# Editing a minibinder against a HigA antidote

The target is a HigA family addiction module antidote from Halomonas: MIHTNRKPSTIGEILTHEFLEPLDFSQIQLAEKMDVPPQLVNEICRGRRAVTEDIAIMLGRVFGNTPQFWLNLQQMSDLWEATHDAKR

The starting design is a 71-residue minibinder: MPETLEEFMKSLQGLDYEEIKKEAEELFKELGFSLESGWVQEVLRKAKSPEQLKAIIERWYRLMEALEKQQ

Predicted structure:
Amino acid sequence: MIHTNRKPSTIGEILTHEFLEPLDFSQIQLAEKMDVPPQLVNEICRGRRAVTEDIAIMLGRVFGNTPQFWLNLQQMSDLWEATHDAKR
Amino acid sequence: MPETLEEFMKSLQGLDYEEIKKEAEELFKELGFSLESGWVQEVLRKAKSPEQLKAIIERWYRLMEALEKQQ
Repeated sequence: MIHTNRKPSTIGEILTHEFLEPLDFSQIQLAEKMDVPPQLVNEICRGRRAVTEDIAIMLGRVFGNTPQFWLNLQQMSDLWEATHDAKR
Repeated sequence: MPETLEEFMKSLQGLDYEEIKKEAEELFKELGFSLESGWVQEVLRKAKSPEQLKAIIERWYRLMEALEKQQ
């Protein structure tokens, strides 16, 4: 099946698989660079905490991209759910 | 106007390591990264072959396409 209606990767999945795993970067190491409790990073990675503007700014400083990149990722997941979630 | 992923990957055939690395750098810049980023620099440093750079490009180009579809 080439074409599927698949849910896009969540921001937590992207953070884990595209940003942390390639450099063997731990959640604790990220939390230290962000100056936040490790639990906050863990919740983001598990999809239990949304990336807000403040968090996006912190992530942008750590990874050297823009806060807008992170807000776009959050919005991508939110928009997909709004358009595919049980047809509200 | 961005190419499709397949067209972009085909354009990398025949390029040497440094040429492919420049393409990866441009892709990261399009995604909003500073090339001075320690994360970007380490990702590129660990890619020691054209094949590894192409793998990075493919993954990140696919992400860029997904983000553009949200607009």

The site is largely hydrophobic. Binder helix 3 covers target Phe19, Leu23 and Phe63, the preceding loop hydrogen-bonds to the target backbone, and helix 4 runs from target Glu18 past Phe69 to Met76.

All structures and outcomes are computed, so real binding may differ. Each mutant is built on and compared with the incumbent, the best design so far. Residues belong to the binder unless marked as the target's.

## Leu5Val, Trp60Phe

This mutant has valine in place of Leu5, which lacks steady target contact, and phenylalanine in place of Trp60, which rests against target Glu18, Phe19 and Phe69. The binder is predicted to hold on more tightly, and both edits carry forward.

Phe60 keeps target Glu18 and Phe19 but loses Phe69, while Arg59 now packs against its salt-bridge partner, target Glu18. The smaller ring may fit more comfortably, though neither edit is tested alone.

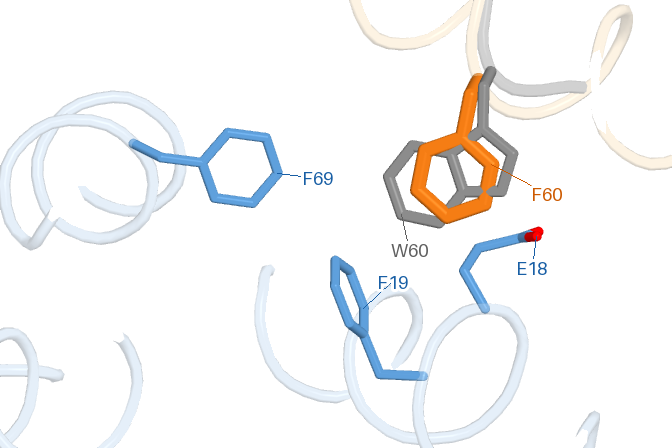
Trp60Phe, with the old side chain gray, the new one orange, and target Glu18, Phe19 and Phe69 blue. These views use one predicted model apiece and draw its polar contacts as dashes; a bond that most other predictions lack is treated as absent in the text.

## Phe8Met, Arg62Ala

Methionine goes in place of Phe8 and alanine in place of Arg62, both outside the interface. The modeled complex is essentially unaffected, so the incumbent stays. Leu31 gains contact with target Phe69, without evident benefit.

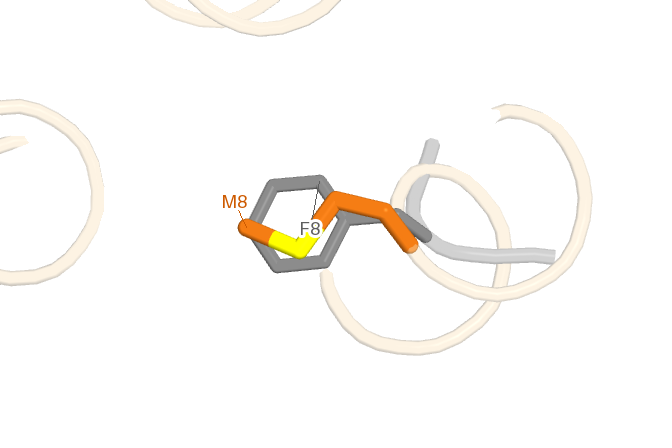
Phe8Met, with no target residue nearby.

## Val43Leu, Leu63Ile, Gln70Leu

Here leucine stands in place of Val43 and Gln70, and isoleucine in place of Leu63. Val43 touches target Leu23; Leu63, target Ile14, Phe69 and Leu73; and Gln70, target Met76. The predicted binding call is a gain, making this the incumbent.

Leu43 grazes target Pro22 and Leu23, Ile63 meets target Glu18 and Phe69, and Leu70 spans target Asn72, Gln75 and Met76. Broader nonpolar coverage at 70 plausibly contributes, but the edits cannot be separated.

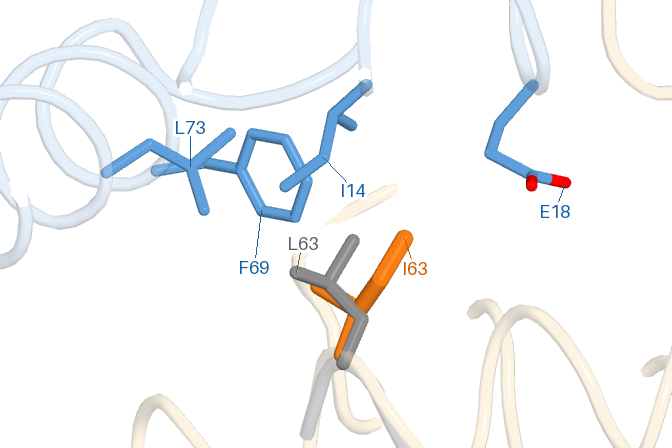
Leu63Ile with target Ile14, Glu18, Phe69 and Leu73.

## Glu18Asp, Leu35Glu

The binder takes aspartate in place of its own Glu18 and glutamate in place of Leu35, neither a steady contact. Predicted affinity is maintained, and neither edit is kept. Phe33 additionally reaches target Phe63.

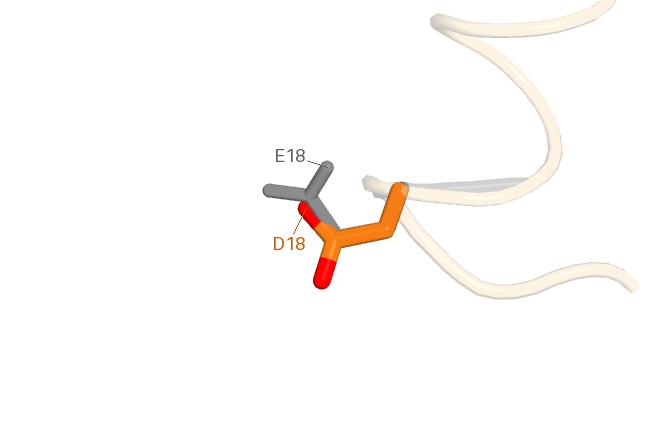
Binder Glu18Asp, away from the target.

## Glu3Met, Lys29Arg, Leu35Glu, Arg62Ala

This mutant puts methionine in place of Glu3, arginine in place of Lys29, glutamate in place of Leu35 and alanine in place of Arg62, all noncontact positions. It is predicted to grip more tightly and becomes the incumbent.

The contacts do not explain why. None of the new residues steadily touches the target, and the added contact between Phe33 and target Phe63 also appears in the preceding, neutral mutant.

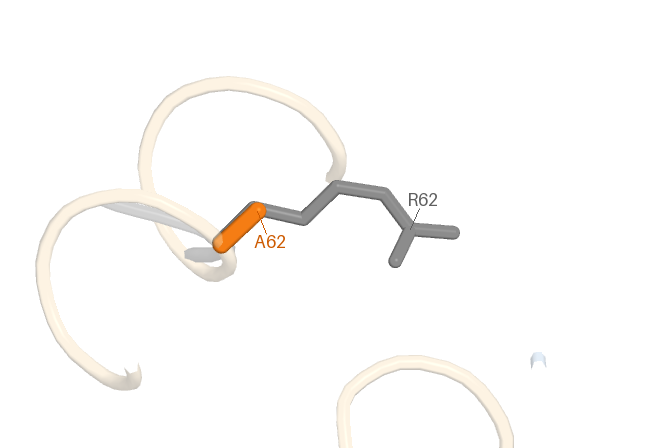
Arg62Ala, with no target residue in range.

## Leu31Ile, Phe33Tyr, Ser37Ala, Leu43Val

The edits are isoleucine in place of Leu31, tyrosine in place of Phe33, alanine in place of Ser37 and valine in place of Leu43. Both leucines only brush the target. Phe33 nestles against target Phe19, Phe63 and Asn65, and Ser37 hydrogen-bonds to target Phe63's backbone. The modeled complex is strongly destabilized, and the incumbent stays.

No reliable pose emerges. Alanine lacks serine's bonding hydroxyl and tyrosine may push one into a nonpolar patch; either could contribute.

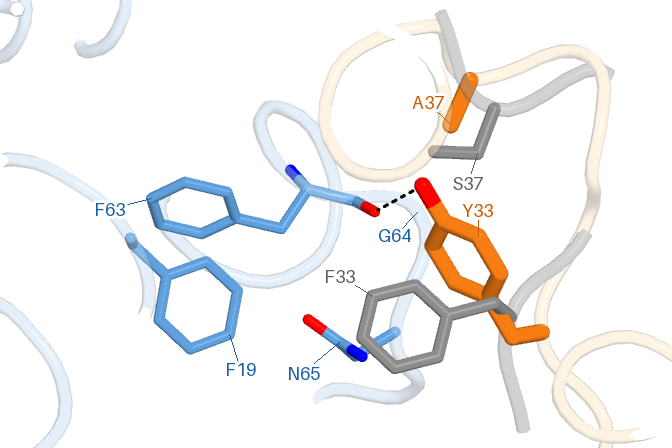
Phe33Tyr and Ser37Ala with target Phe19, Phe63, Gly64 and Asn65.

## Gly32Leu, Phe33Ile, Lys46Glu, Leu70Gln

Leucine goes in place of Gly32, isoleucine in place of Phe33, glutamate in place of Lys46 and glutamine in place of Leu70. Gly32 skims target residues 64–66 beside Phe33's aromatic contacts, Lys46 touches target Leu23, and Leu70 covers target Asn72 and Met76. The computed call is a large loss, and the edits are dropped.

The binder's placement is uncertain. Since the starting design accommodates Gln70, a distorted loop or the charge reversal seems the likelier cause.

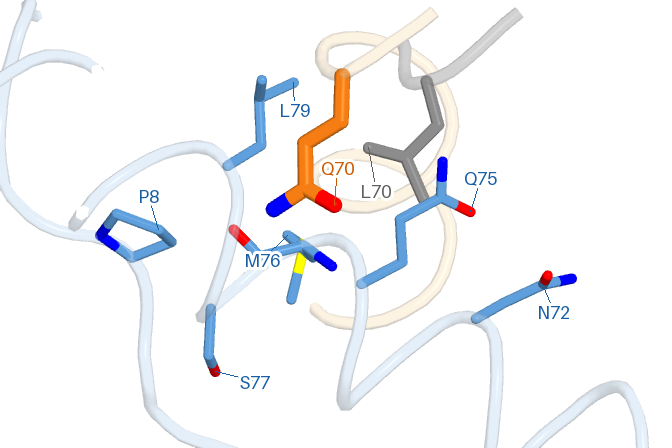
Leu70Gln, overlaid on the incumbent's pose, near target Asn72, Gln75, Met76 and Leu79.

## Pro2Ser, Phe8Met

Serine in place of Pro2 and methionine in place of Phe8 alter two noncontact positions. Expected affinity is maintained, and the incumbent stands. Neither replacement engages the target.

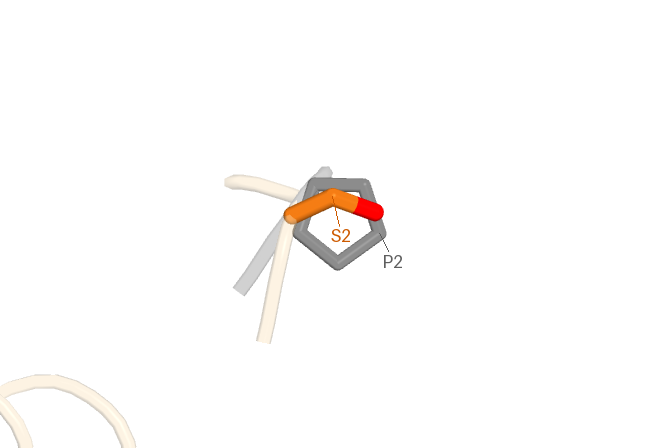
Pro2Ser, away from the target.

## Asp16Ser, Glu30Lys

This mutant has serine in place of Asp16 and lysine in place of Glu30, both off the interface. It is predicted to hold on about as tightly as the incumbent, which stays. The altered charges probably lie too far from the target to matter.

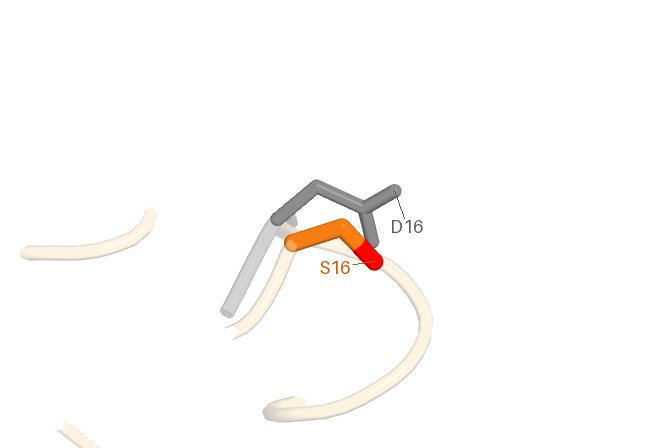
Asp16Ser, with no target residue nearby.

## Glu6Ala, Trp39Arg, Glu42Asp, Leu70Val

Alanine stands in place of noncontacting Glu6, arginine in place of Trp39, aspartate in place of Glu42 and valine in place of Leu70. Trp39 covers target Phe19, Leu23 and Phe63 and hydrogen-bonds to that Phe19's backbone. Glu42 touches target Leu23, and Leu70 target Asn72 and Met76. The modeled complex is greatly destabilized, so the mutant is discarded.

Arg39 touches target Phe63 and bonds to target Val62's backbone, but approaches the like-charged target Lys33. Ser37 loses its hydrogen bond, and Phe33 and Lys46 lose packing. Trading an aromatic ring for a charge likely costs more than Arg45's new salt bridge with target Asp24 repays.

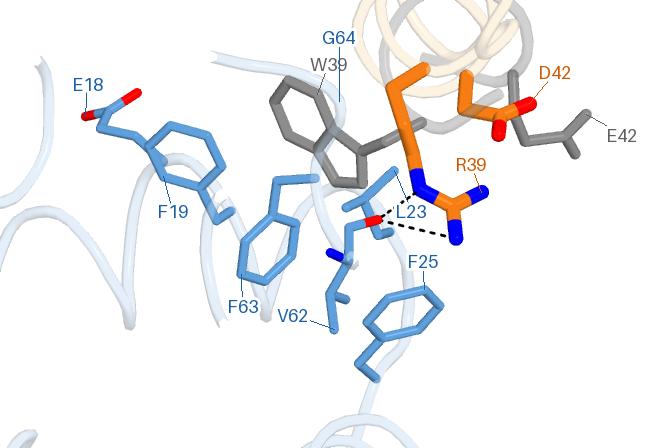
Trp39Arg and Glu42Asp near target Phe19, Leu23, Val62 and Phe63.

## Leu43Gln, Leu70Phe

Glutamine goes in place of Leu43, which grazes target Pro22 and Leu23, and phenylalanine in place of Leu70, which contacts target Asn72 and Met76. The predicted call is a loss, and the incumbent remains.

Gln43 makes only glancing contacts, while Phe70 trades target Asn72 for Leu79. Polarity at 43 or bulk at 70 could be responsible.

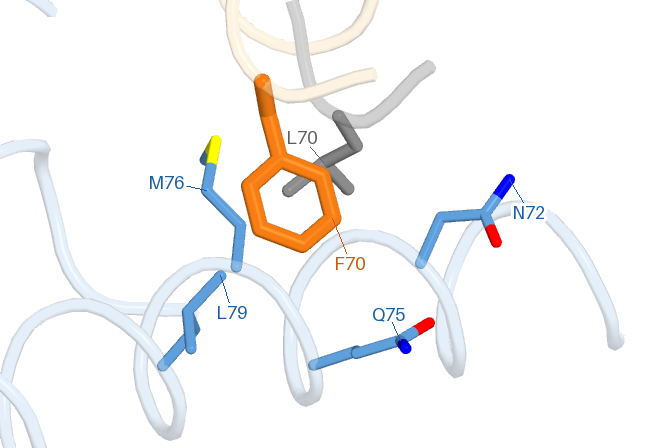
Leu70Phe with target Asn72, Gln75, Met76 and Leu79.

## Leu43Trp, Phe60Asn

The edits are tryptophan in place of lightly contacting Leu43 and asparagine in place of Phe60, which lies against target Glu18 and Phe19. Predicted affinity decreases sharply, and neither is kept.

Without a dependable pose, crowding at 43 and lost hydrophobic cover at 60 remain conjectures.

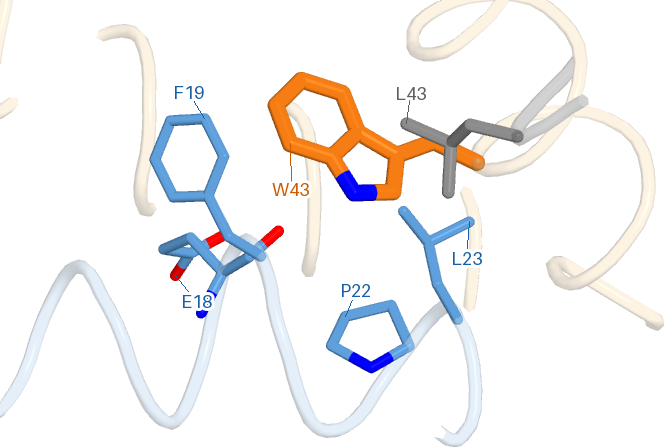
Leu43Trp with target Glu18, Phe19, Pro22 and Leu23.

## Val5Pro, Ala55Ser, Ala62Arg, Ile63Leu

This mutant carries proline in place of Val5, serine in place of Ala55, arginine in place of Ala62 and leucine in place of Ile63. Only Ile63 makes steady contact, with target Ile14 and Phe69. The binder is expected to hold on about as tightly, so the incumbent stays.

Leu63 keeps both partners, suggesting that either isomer serves.

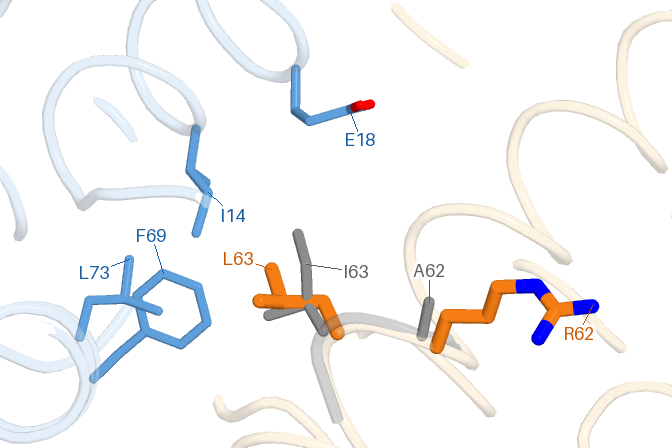
Ile63Leu and Ala62Arg with target Ile14, Glu18, Phe69 and Leu73.

## Leu31His, Leu43Ala, Ala55Ser, Leu70Asn

Histidine goes in place of Leu31, alanine in place of Leu43, serine in place of noncontacting Ala55 and asparagine in place of Leu70. Leu31 brushes target Phe69, Leu43 skims target Pro22 and Leu23, and Leu70 covers target Asn72 and Met76. The modeled complex is severely destabilized, and the edits are dropped.

The binder cannot be placed reliably. Removing three leucines may weaken both its own packing and the interface.

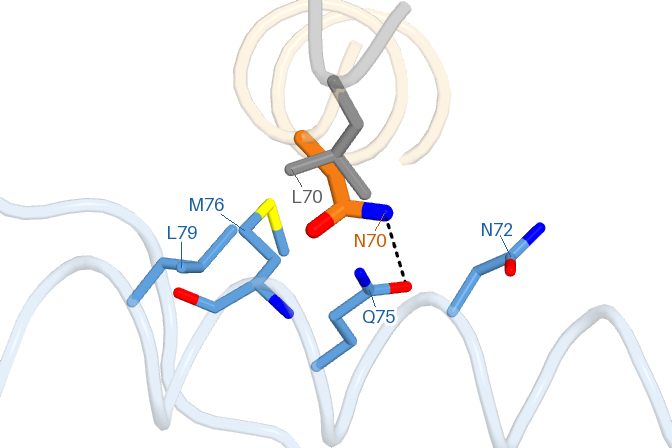
Leu70Asn with target Asn72, Gln75, Met76 and Leu79.

## Ser49Thr, Met64Tyr

Threonine in place of Ser49 and tyrosine in place of Met64 change residues without steady target partners. The computed call is no change, leaving the incumbent as it is. Both replacements also stay off the interface.

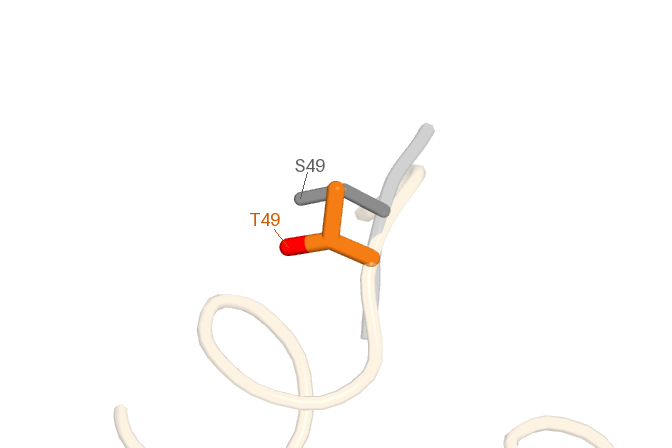
Ser49Thr, away from the target.

## Glu6Ile, Phe33Met, Ala66Val, Leu70Ser

Isoleucine stands in place of noncontacting Glu6, methionine in place of Phe33, valine in place of Ala66 and serine in place of Leu70. Phe33 meets target Phe19, Phe63 and Asn65; Ala66, target Met76; and Leu70, target Asn72 and Met76. Predicted affinity decreases greatly, and the incumbent stays.

Met33 loses target Phe63 and Ser70 loses target Asn72, while Val66 keeps its partner. The lost packing probably outweighs a new backbone hydrogen bond between Gly32 and target Thr66.

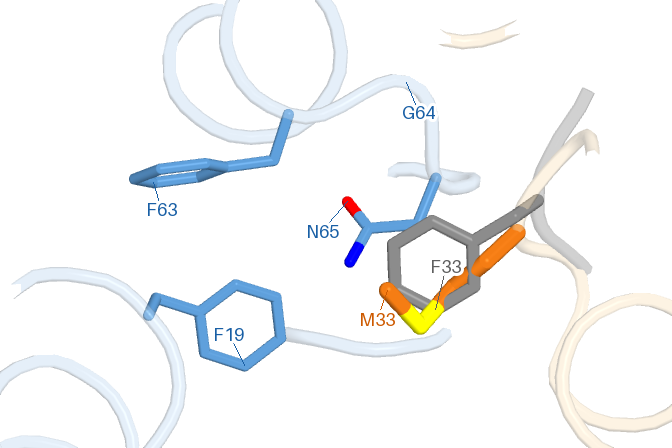
Phe33Met with target Phe19, Phe63, Gly64 and Asn65.

## What the predictions favor

The best design is the fifth mutant, predicted to bind far better than the start: MPMTVEEFMKSLQGLDYEEIKKEAEELFRELGFSEESGWVQELLRKAKSPEQLKAIIERFYAIMEALEKLQ

It carries Met3, Val5, Arg29, Glu35, Leu43, Phe60, Ala62, Ile63 and Leu70, and its interface is confidently modeled.

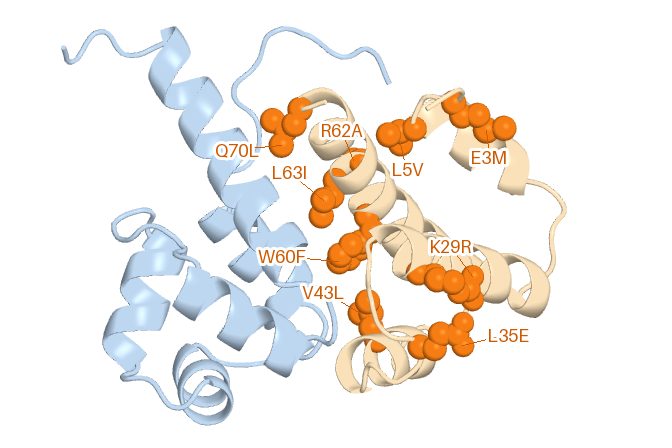
The final complex, with the target pale blue, the binder pale orange and changed side chains as orange spheres.

The predictions favor aromatic rings around target Phe19, supplied by Phe33, Trp39 and Phe60. Along the target helix bearing Phe69 and Met76, they favor medium aliphatic side chains: isoleucine or leucine at 63 and leucine at 70, alongside the unedited Leu67. Ser34 and Ser37 hydrogen-bond to the target backbone, and Arg59 pairs with target Glu18.

Because every edit comes with others, the cautions are inferences. The predictions argue against reshaping the loop around Phe33 and Ser37, placing positive charge at 39, putting polar residues at 60 or 70, and straying from a modest hydrophobic side chain at 43.